GldM C-terminal domain: nanobody mutation rounds

The target is the C-terminal domain of the gliding motility-associated protein GldM, from an unclassified member of the Bacteroidota. GldM belongs to the machinery that drives gliding motility and protein secretion in these bacteria. The binder is a nanobody of 121 residues. Both chains are numbered sequentially as shown here, not by an antibody scheme.

Target sequence: MKKIFIILAVMLAGYLPELNAQESKAPASCKVYLNDKVISDVTIADALAWTELTPPTVQCDDGKIYKLETFQINYLTLKPFMNKDFGIGEGGFPILARDAIKNGNVGDTVILKEVTYTDEKGNKNTLPIISIKLK

Starting binder sequence: EVQLVESGGGTVQPGGSLRLSCEVSGTDISLLITGWDRQAPGKQRELVATIIDEDRIGYADSVKGRFAISRDKDKNTVYLEMNNLKPEDTAVYYCDVIPLYYGGPANGESWGQGTQVTVSS

In silico complex, binder last:
């Protein structure tokens, strides 16, 4: 019995939160994916591929995949210098935000705030701000 | 967690100068979009200046040529040099930071309590 517990503890050693991830402090790490790639700097064409039919997904290190649900979107430009609030997106960009991106410039920054998903227990979770430079 | 401490506000005469400072702790400022907003009484908060990265700096038209934003990476501090101040520059000024890139958990948009700038006529 004690050897079985030791073996089970060793099997968990590769994933022991108290040794590797400091279980009490570290939430699950999640990333946003677009077309099966971690979202990062995107081309204008890639940004325009975001639709409500092919929304970004939230993929966490627990192996689970969630639908990105809501976000507040700002569009930061330097020429002209402004930070435009386009309101709330639901699964995809609002139409006015899509239009701004379509007519945008390389180096413009899309900022997603209050990014949410619902986990398997029905809890609403918020991700860190997502800043995306158009390229 | 990111913490911001703004300072350097005060009362000056028209044409005067002030330097605002924003000390950042909890992360390296080179990982942040950093900037300054302001809010005058009864007005909406407005964007004043932003450094997106070393090559991308913007200013509101109302302050262009008079204000300069900069950073000191050794002191992890963002500055706003304000010159030729006018009564319309009177406001509470807020340092504002946003993560520069996606990939970090726990970083959100943050700003401090603000520092008052008053340009008395």
């Amino acid at each position: 019995m004690k050897k079985i517990f030791i073996i089970l503890a060793v099997m968990l050693a590769g994933y022991l939160p108290e040794l590797n991830a400091q279980e009490s402090k570290a939430p699950a790490s999640c990333k946003v994916y677009l077309n099966d790639k971690v979202i990062s700097d995107v081309t204008i064409a890639d940004a325009l591929a975001w639709t409500e039919l092919t929304p970004p997904t939230v993929q966490c290190d627990d192996g689970k995949i969630y639908k990105l649900e809501t976000f507040q979107i700002n569009y930061l430009t330097l020429k002209p210098f402004m930070n435009k609030d386009f309101g709330i997106g639901e699964g995809g960009f609002p139409i006015l935000a899509r239009d701004a991106i379509k007519n945008g410039n390389v180096g413009d920054t899309v900022i997603l705030k209050e990014v949410t998903y619902t986990d398997e227990k029905g809890n609403k979770n918020t991700l860190p701000i997502i800043s995306i430079k158009l390229k | 967690e990111v913490q911001l401490v703004e300072s350097g506000g005060g009362t000056v005469q028209p044409g005067g100068s002030l330097r605002l400072s924003c000390e950042v702790s909890g992360t390296d400022i080179s990982l942040l979009i950093t900037g300054w907003d302001r809010q005058a009484p009864g007005k909406q908060r407005e964007l004043v200046a932003t450094i997106i990265d070393e090559d991308r700096i913007g200013y509101a038209d109302s302050v262009k040529g008079r204000f300069a934003i900069s950073r000191d990476k050794d002191k992890n501090t963002v500055y706003l040099e304000m010159n030729n101040l006018k009564p319309e520059d009177t406001a509470v000024y807020y340092c504002d930071v946003i993560p520069l890139y996606y990939g970090g958990p726990a970083n959100g948009e943050s700003w401090g309590q603000g520092t008052q700038v008053t340009v008395s006529s």

The site on the target is a patch of β-strands edged by loops. Much of it is greasy: V32, L76, M82, I111, I130 and I132 lie in strands, with V38, I39, L78, F81 and I129 in loops. Charge is scattered through it, with lysines at K31, K113 and K133 and an acid at D41.

The starting binder meets this patch with framework residue L47, CDR2 and CDR3. L47 and T50 lie against the target's F81, I52 against L76 and L78, and I98 against I111 and I129. Y102 covers K31, V32, V38, I39 and I130, E109 forms a salt bridge with K113, and the side chain of R56 hydrogen-bonds to the backbone of G107.

Every structure and every binding effect below is a model's presumably reasonable guess, not a measurement. Each round changes the incumbent, the best design so far.

1. Round 1 makes the mutation G58T in CDR2. Binding of this binder to the target, given G58T, is predicted to drop sharply, so the incumbent stays. G58 only grazes the target's L78 and F81. The model gives no trustworthy placement for T58, so its contacts can't be read. Threonine is larger than glycine, and crowding is a possible reason.

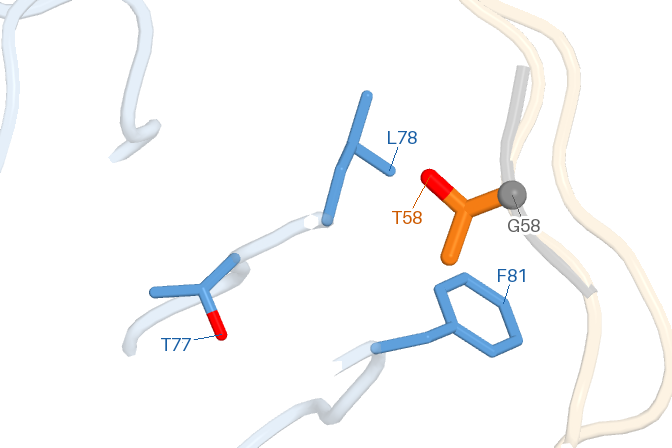
Close-up of G58T laid onto the earlier design's pose, with the old side chain in gray, the new one in orange and the target's T77, L78 and F81 in blue. Throughout, dashed lines are the polar contacts of just the one model drawn; the discussion ignores those that don't recur across predictions.

2. Round 2 makes the mutation G104S in CDR3. Predicted affinity for the G104S variant goes down, though less severely than in round 1, and the incumbent is kept. G104 has no lasting contact with the target, and the pose with S104 is too uncertain to interpret. The contacts therefore don't explain the loss.

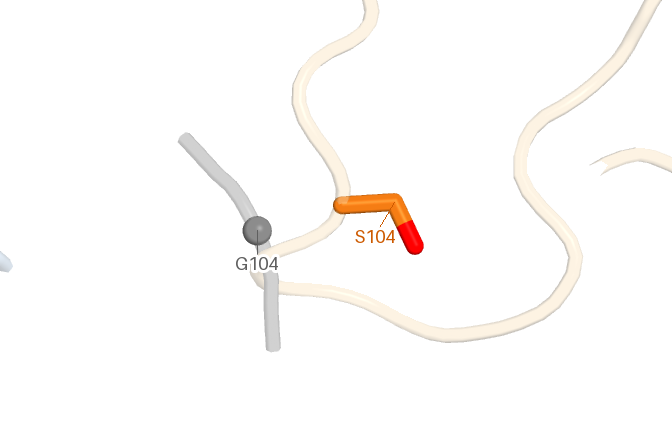
Close-up of G104S laid onto the earlier design's pose, with no target residue close enough to be drawn.

3. Round 3 combines T50S in CDR2 with Y102A in CDR3. The interaction between the target and the T50S+Y102A variant is predicted to suffer badly, and the incumbent holds. T50 sits against the target's F81. Y102 spans K31, V32, V38, I39 and I130, and its side chain hydrogen-bonds to the backbone of V32. Alanine has neither the ring nor the hydroxyl to do this, which probably hurts, but the pair can't be separated here and the new pose is unreliable.

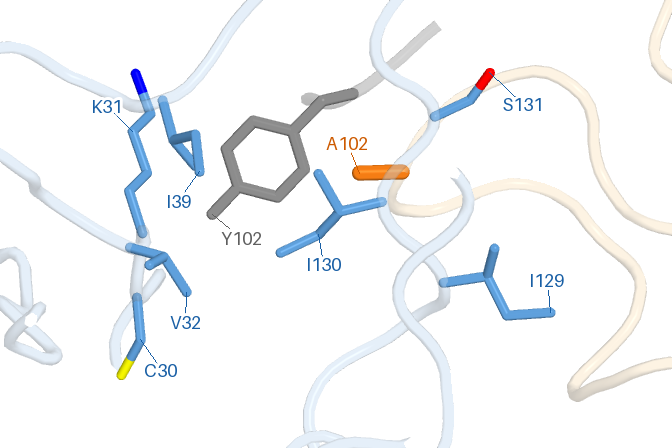
Close-up of Y102A, with the target's C30, K31, V32, I39, I129, I130 and S131 drawn.

4. Round 4 combines Y102R and N107R, both in CDR3. Binding of this binder to the target, given Y102R+N107R, is expected to fall steeply, and the incumbent is unchanged. Y102 has the broad contact described in round 3, while N107 pairs backbone to backbone with the target's I129. No dependable pose shows what either arginine does. Losing the aromatic ring at 102 is a likely factor, but this round doesn't isolate it.

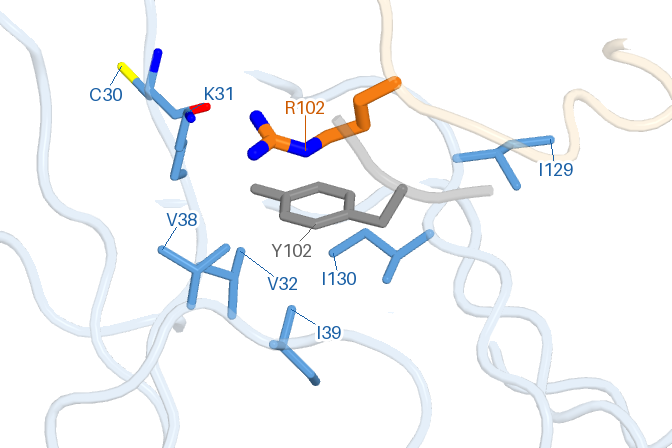
Close-up of Y102R laid onto the earlier design's pose, with the target's C30, K31, V32, V38, I39, I129 and I130 drawn.

5. Round 5 combines P99V and G108M in CDR3. Predicted affinity for the P99V+G108M variant goes down by a wide margin, leaving the incumbent in place. P99 rests on the target's I129, and its backbone hydrogen-bonds to S131; G108 only brushes I129. The variant's placement is too doubtful to show which contacts survive. Valine lacks proline's rigid ring and methionine is far bulkier than glycine, so either change could be responsible.

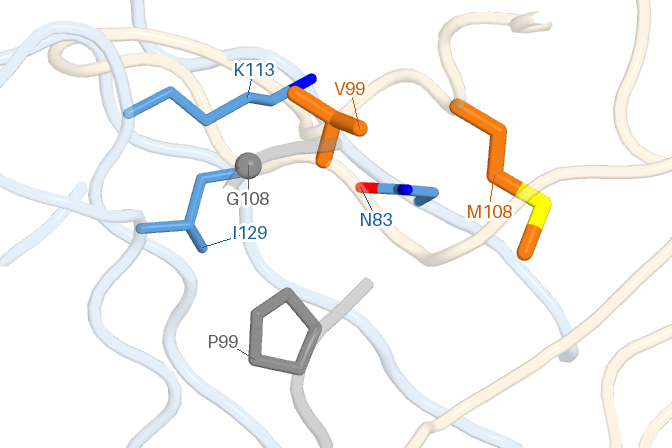
Close-up of P99V and G108M laid onto the earlier design's pose, with the target's N83, K113 and I129 drawn.

6. Round 6 makes the mutation I33T in CDR1. The interaction between the target and the I33T variant suffers greatly in the prediction, and the incumbent remains. I33 makes only light contact with the target's T109 and S131, and T33 can't be placed with confidence. Threonine is more polar than isoleucine, which may suit this spot less, but such slight contact doesn't account for so large a loss.

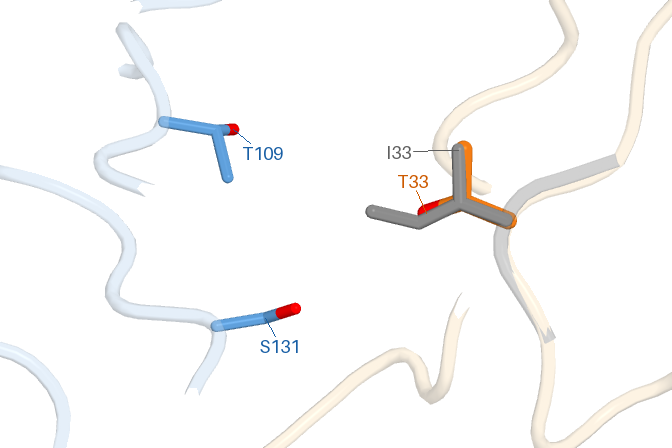
Close-up of I33T laid onto the earlier design's pose, with the target's T109 and S131 drawn.

7. Round 7 makes the mutation T50S in CDR2, this time alone. Binding of this binder to the target, given T50S, is predicted to drop heavily, so the incumbent survives. T50 lies against the target's F81, and S50 has no pose worth reading. Serine is threonine without a methyl group, so the likeliest loss is a small piece of greasy surface facing F81.

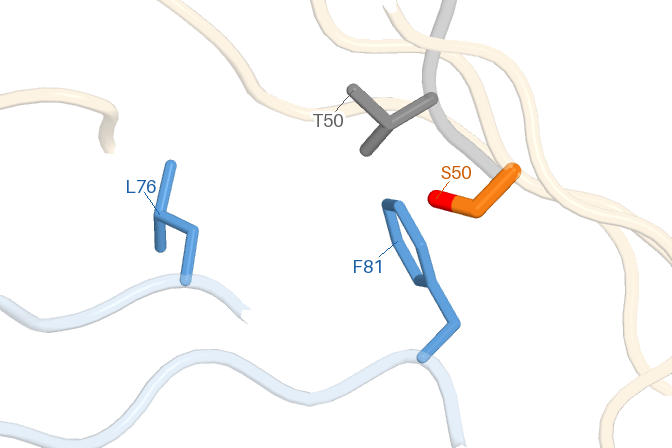
Close-up of T50S, with the target's L76 and F81 drawn.

8. Round 8 makes the mutation Y102R in CDR3, without the N107 change of round 4. Predicted affinity for the Y102R variant goes down sharply, and the incumbent stands. The tyrosine's contacts with the target's K31, V32, V38, I39 and I130 are at stake, along with its hydrogen bond to the V32 backbone. The model doesn't settle on a pose for R102. Arginine is long but not aromatic, and it brings positive charge towards K31, so it is probably a poor substitute.

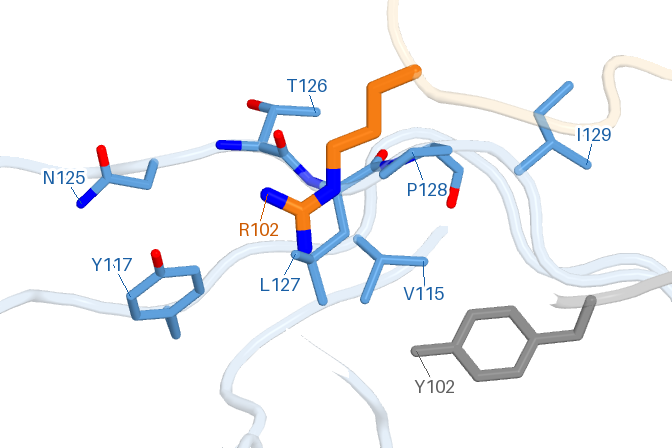
Close-up of Y102R laid onto the earlier design's pose, with the target's V115, Y117, N125, T126, L127, P128 and I129 drawn.

9. Round 9 combines G58N in CDR2 with Y102S in CDR3. The interaction between the target and the G58N+Y102S variant is predicted to suffer severely, and the incumbent is retained. G58 only skims the target's L78 and F81, while Y102 covers much of the patch around V32 and I39. Neither replacement can be placed reliably. Serine keeps a hydroxyl but loses the ring, a plausible cause, though G58N may contribute.

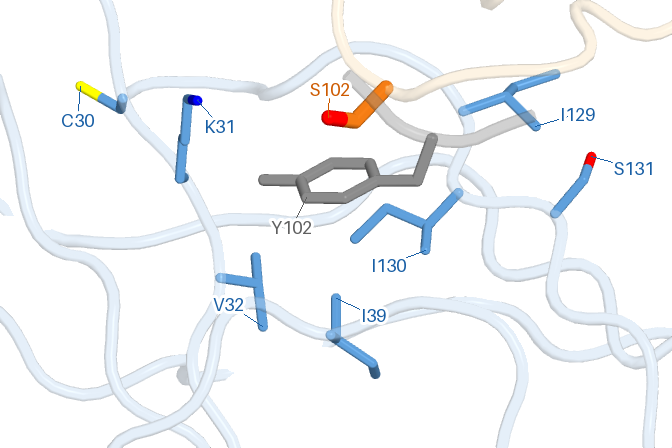
Close-up of Y102S laid onto the earlier design's pose, with the target's C30, K31, V32, I39, I129, I130 and S131 drawn.

10. Round 10 combines Y101R and G108V in CDR3. Binding of this binder to the target, given Y101R+G108V, is predicted to rise, and this variant becomes the incumbent. The mutated positions touch the target as lightly as before, 101 at S131 and 108 at I129. Elsewhere, L47 gains contact with N83 and Y102 gains a backbone pairing with S131. In exchange, I98 leaves I129, Y102 leaves K31, and N107 loses its backbone pairing with I129. This mixed exchange doesn't clearly explain the gain, and neither mutation can be credited alone.

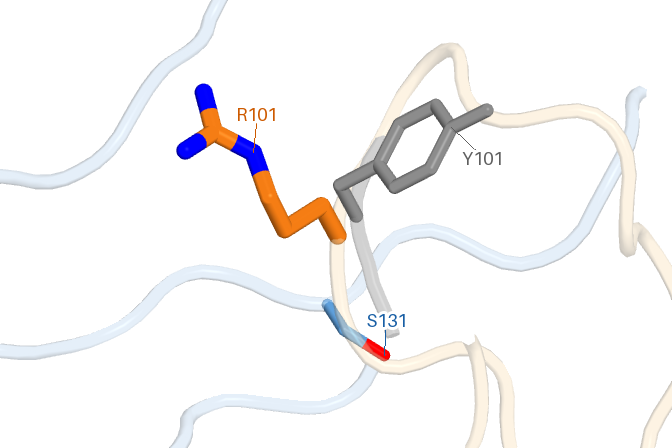
Close-up of Y101R, with the target's S131 drawn.

11. Round 11 combines Y59L in CDR2 with L100N in CDR3. Predicted affinity for the Y59L+L100N variant goes up, and it takes over as the incumbent. Residue 59 grazes the target's F81 both before and after. L100 only touches S131 lightly, whereas N100 hydrogen-bonds to K133 through both its backbone and its side chain. I52 loses L76, and R56 no longer sits close to the like charge of K133. A polar side chain beside a lysine is a sensible reason for the gain, but Y59L comes with it and its share is unknown.

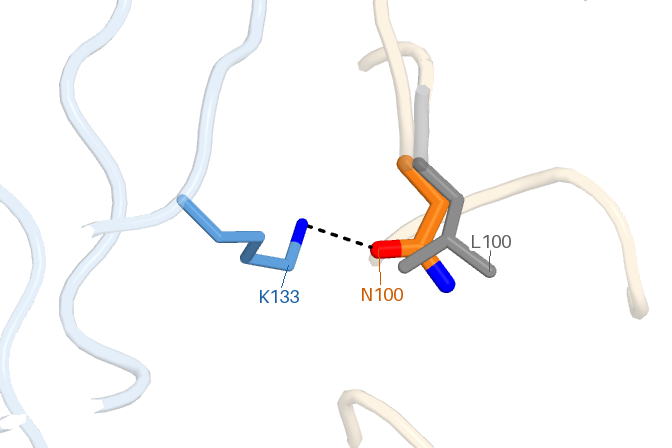
Close-up of L100N, with the target's K133 drawn.

12. Round 12 makes the mutation P99W in CDR3. The interaction between the target and the P99W variant is predicted to suffer badly, and the incumbent is not replaced. P99 rests on the target's I129 and hydrogen-bonds to S131 through its backbone. W99 has no credible pose. Tryptophan is greasy too, but it is much larger and lacks proline's rigid ring, so a poor fit is likely.

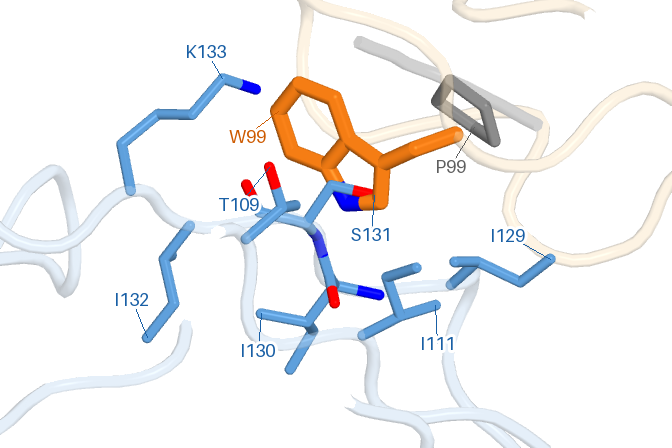
Close-up of P99W laid onto the earlier design's pose, with the target's T109, I111, I129, I130, S131, I132 and K133 drawn.

13. Round 13 combines T50S in CDR2 with I98V in CDR3. Binding of this binder to the target, given T50S+I98V, is predicted to drop far, and the incumbent stays put. Here the contacts can be compared. S50 keeps F81 but loses L76, and V98 merely grazes I111, where I98 sits firmly. N100 loses its hydrogen bonds to K133, and R101 loses a salt bridge with D41. I52 regains L76, while R56 is again close to K133. Both new side chains are smaller and fill less space, a likely weakness that the two share.

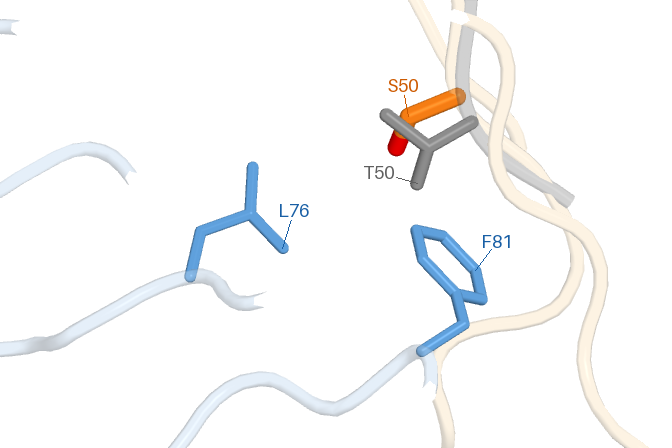
Close-up of T50S, with the target's L76 and F81 drawn.

14. Round 14 combines L59Y, which restores the starting residue in CDR2, with P99L in CDR3. Predicted affinity for the L59Y+P99L variant goes down dramatically, so the incumbent carries on. L59 has only slight contact with the target's F81, while P99 has its place on I129 and its backbone bond to S131. The variant's pose is too unsure to compare. Leucine lacks proline's rigid ring, a possible cause, but the change at 59 is not ruled out.

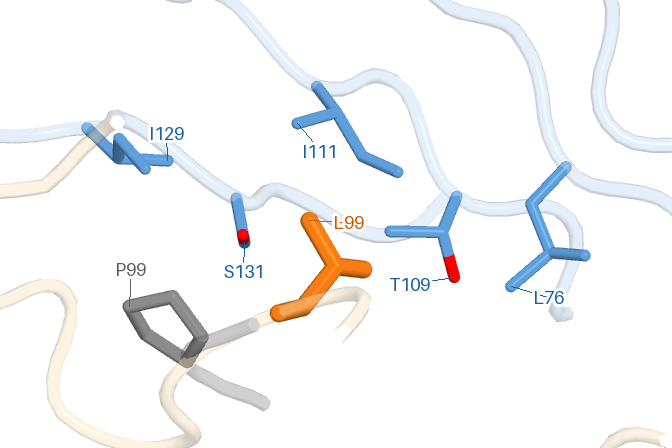
Close-up of P99L laid onto the earlier design's pose, with the target's L76, T109, I111, I129 and S131 drawn.

15. Round 15 makes the mutation E54D in CDR2. The interaction between the target and the E54D variant is predicted to benefit, and D54 joins the incumbent. Neither E54 nor D54 holds a steady contact with the target; the charge is the same and the side chain slightly shorter. Elsewhere, I33 now settles against T109, while R56 again lies near the like charge of K133. The contacts offer only a partial explanation.

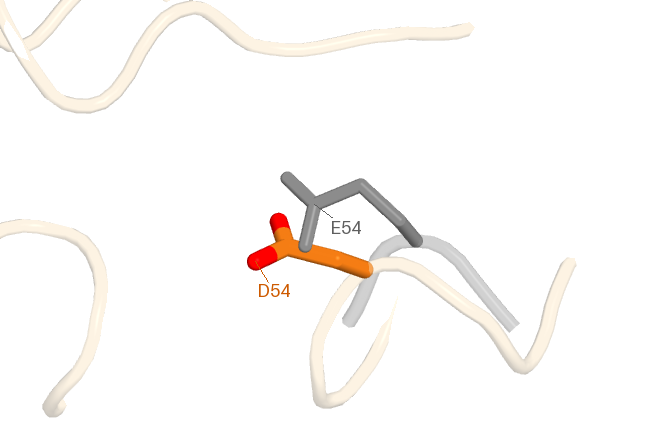
Close-up of E54D, with no target residue close enough to be drawn.

16. Round 16 makes the mutation Y102R in CDR3, now on the updated incumbent. Binding of this binder to the target, given Y102R, is again predicted to drop steeply, and the incumbent is kept. Y102 now covers the target's V32, V38, I39 and I130, bonds to the V32 backbone through its side chain, and pairs with S131 through its backbone. R102 yields no firm pose. As before, the missing aromatic ring is the likely problem.

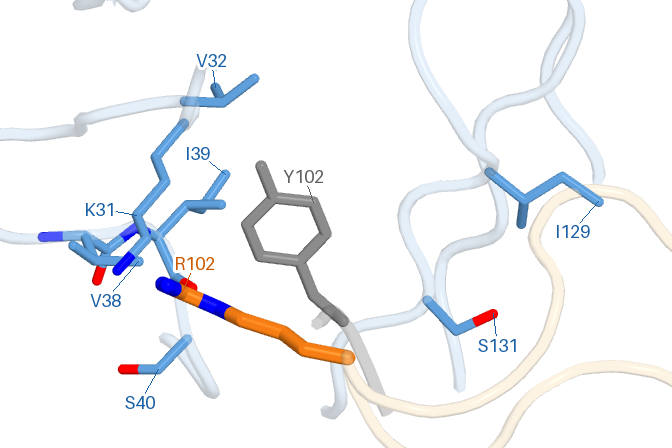
Close-up of Y102R laid onto the earlier design's pose, with the target's K31, V32, V38, I39, S40, I129 and S131 drawn.

The best design overall is the variant from round 15, which carries E54D, Y59L, L100N, Y101R and G108V. It is predicted to bind far better than the starting binder, and its modelled interface is confident.

Final binder sequence: EVQLVESGGGTVQPGGSLRLSCEVSGTDISLLITGWDRQAPGKQRELVATIIDDDRIGLADSVKGRFAISRDKDKNTVYLEMNNLKPEDTAVYYCDVIPNRYGGPANVESWGQGTQVTVSS

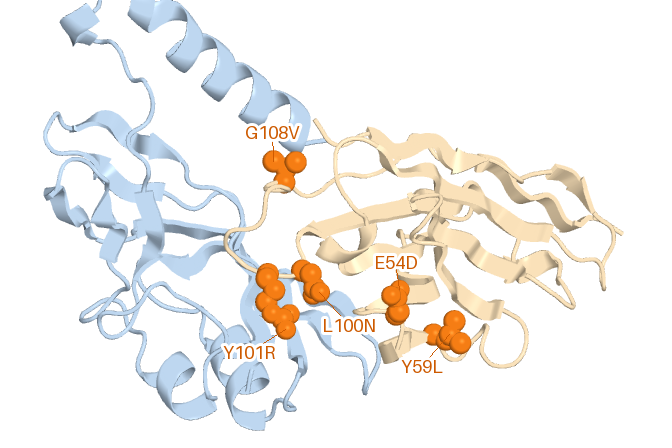
The whole final complex, with the target in pale blue, the binder in pale orange, and the side chains that differ from the start as orange spheres.

What this target wants from a binder, as far as the predictions go, is a snug greasy core with polar contacts at its edge. Position 102 matters most clearly: they favor tyrosine, whose ring covers V32, V38, I39 and I130. Arginine fails there alone, and alanine and serine fail in combinations. Position 99 favors proline against I129; tryptophan fails alone, valine and leucine alongside other changes. Position 50 favors threonine near F81, since even serine costs a great deal. Isoleucine is favored at 33, and probably at 98, where valine was tried only together with T50S.

Around the lysines, the predictions favor side chains that can hydrogen-bond or carry negative charge. N100 bonds to K133, though its benefit was never separated from Y59L, and E109 pairs with K113 but was never varied. R101 can pair with D41 but also sits near K133, and its gain came together with G108V.

The predictions also advise leaving the glycines at 58 and 104 alone. Position 108 is less clear: valine appears in a better variant, methionine in a much worse one, each with a partner mutation. E54D is a reminder that a residue without steady target contact can still shift the prediction.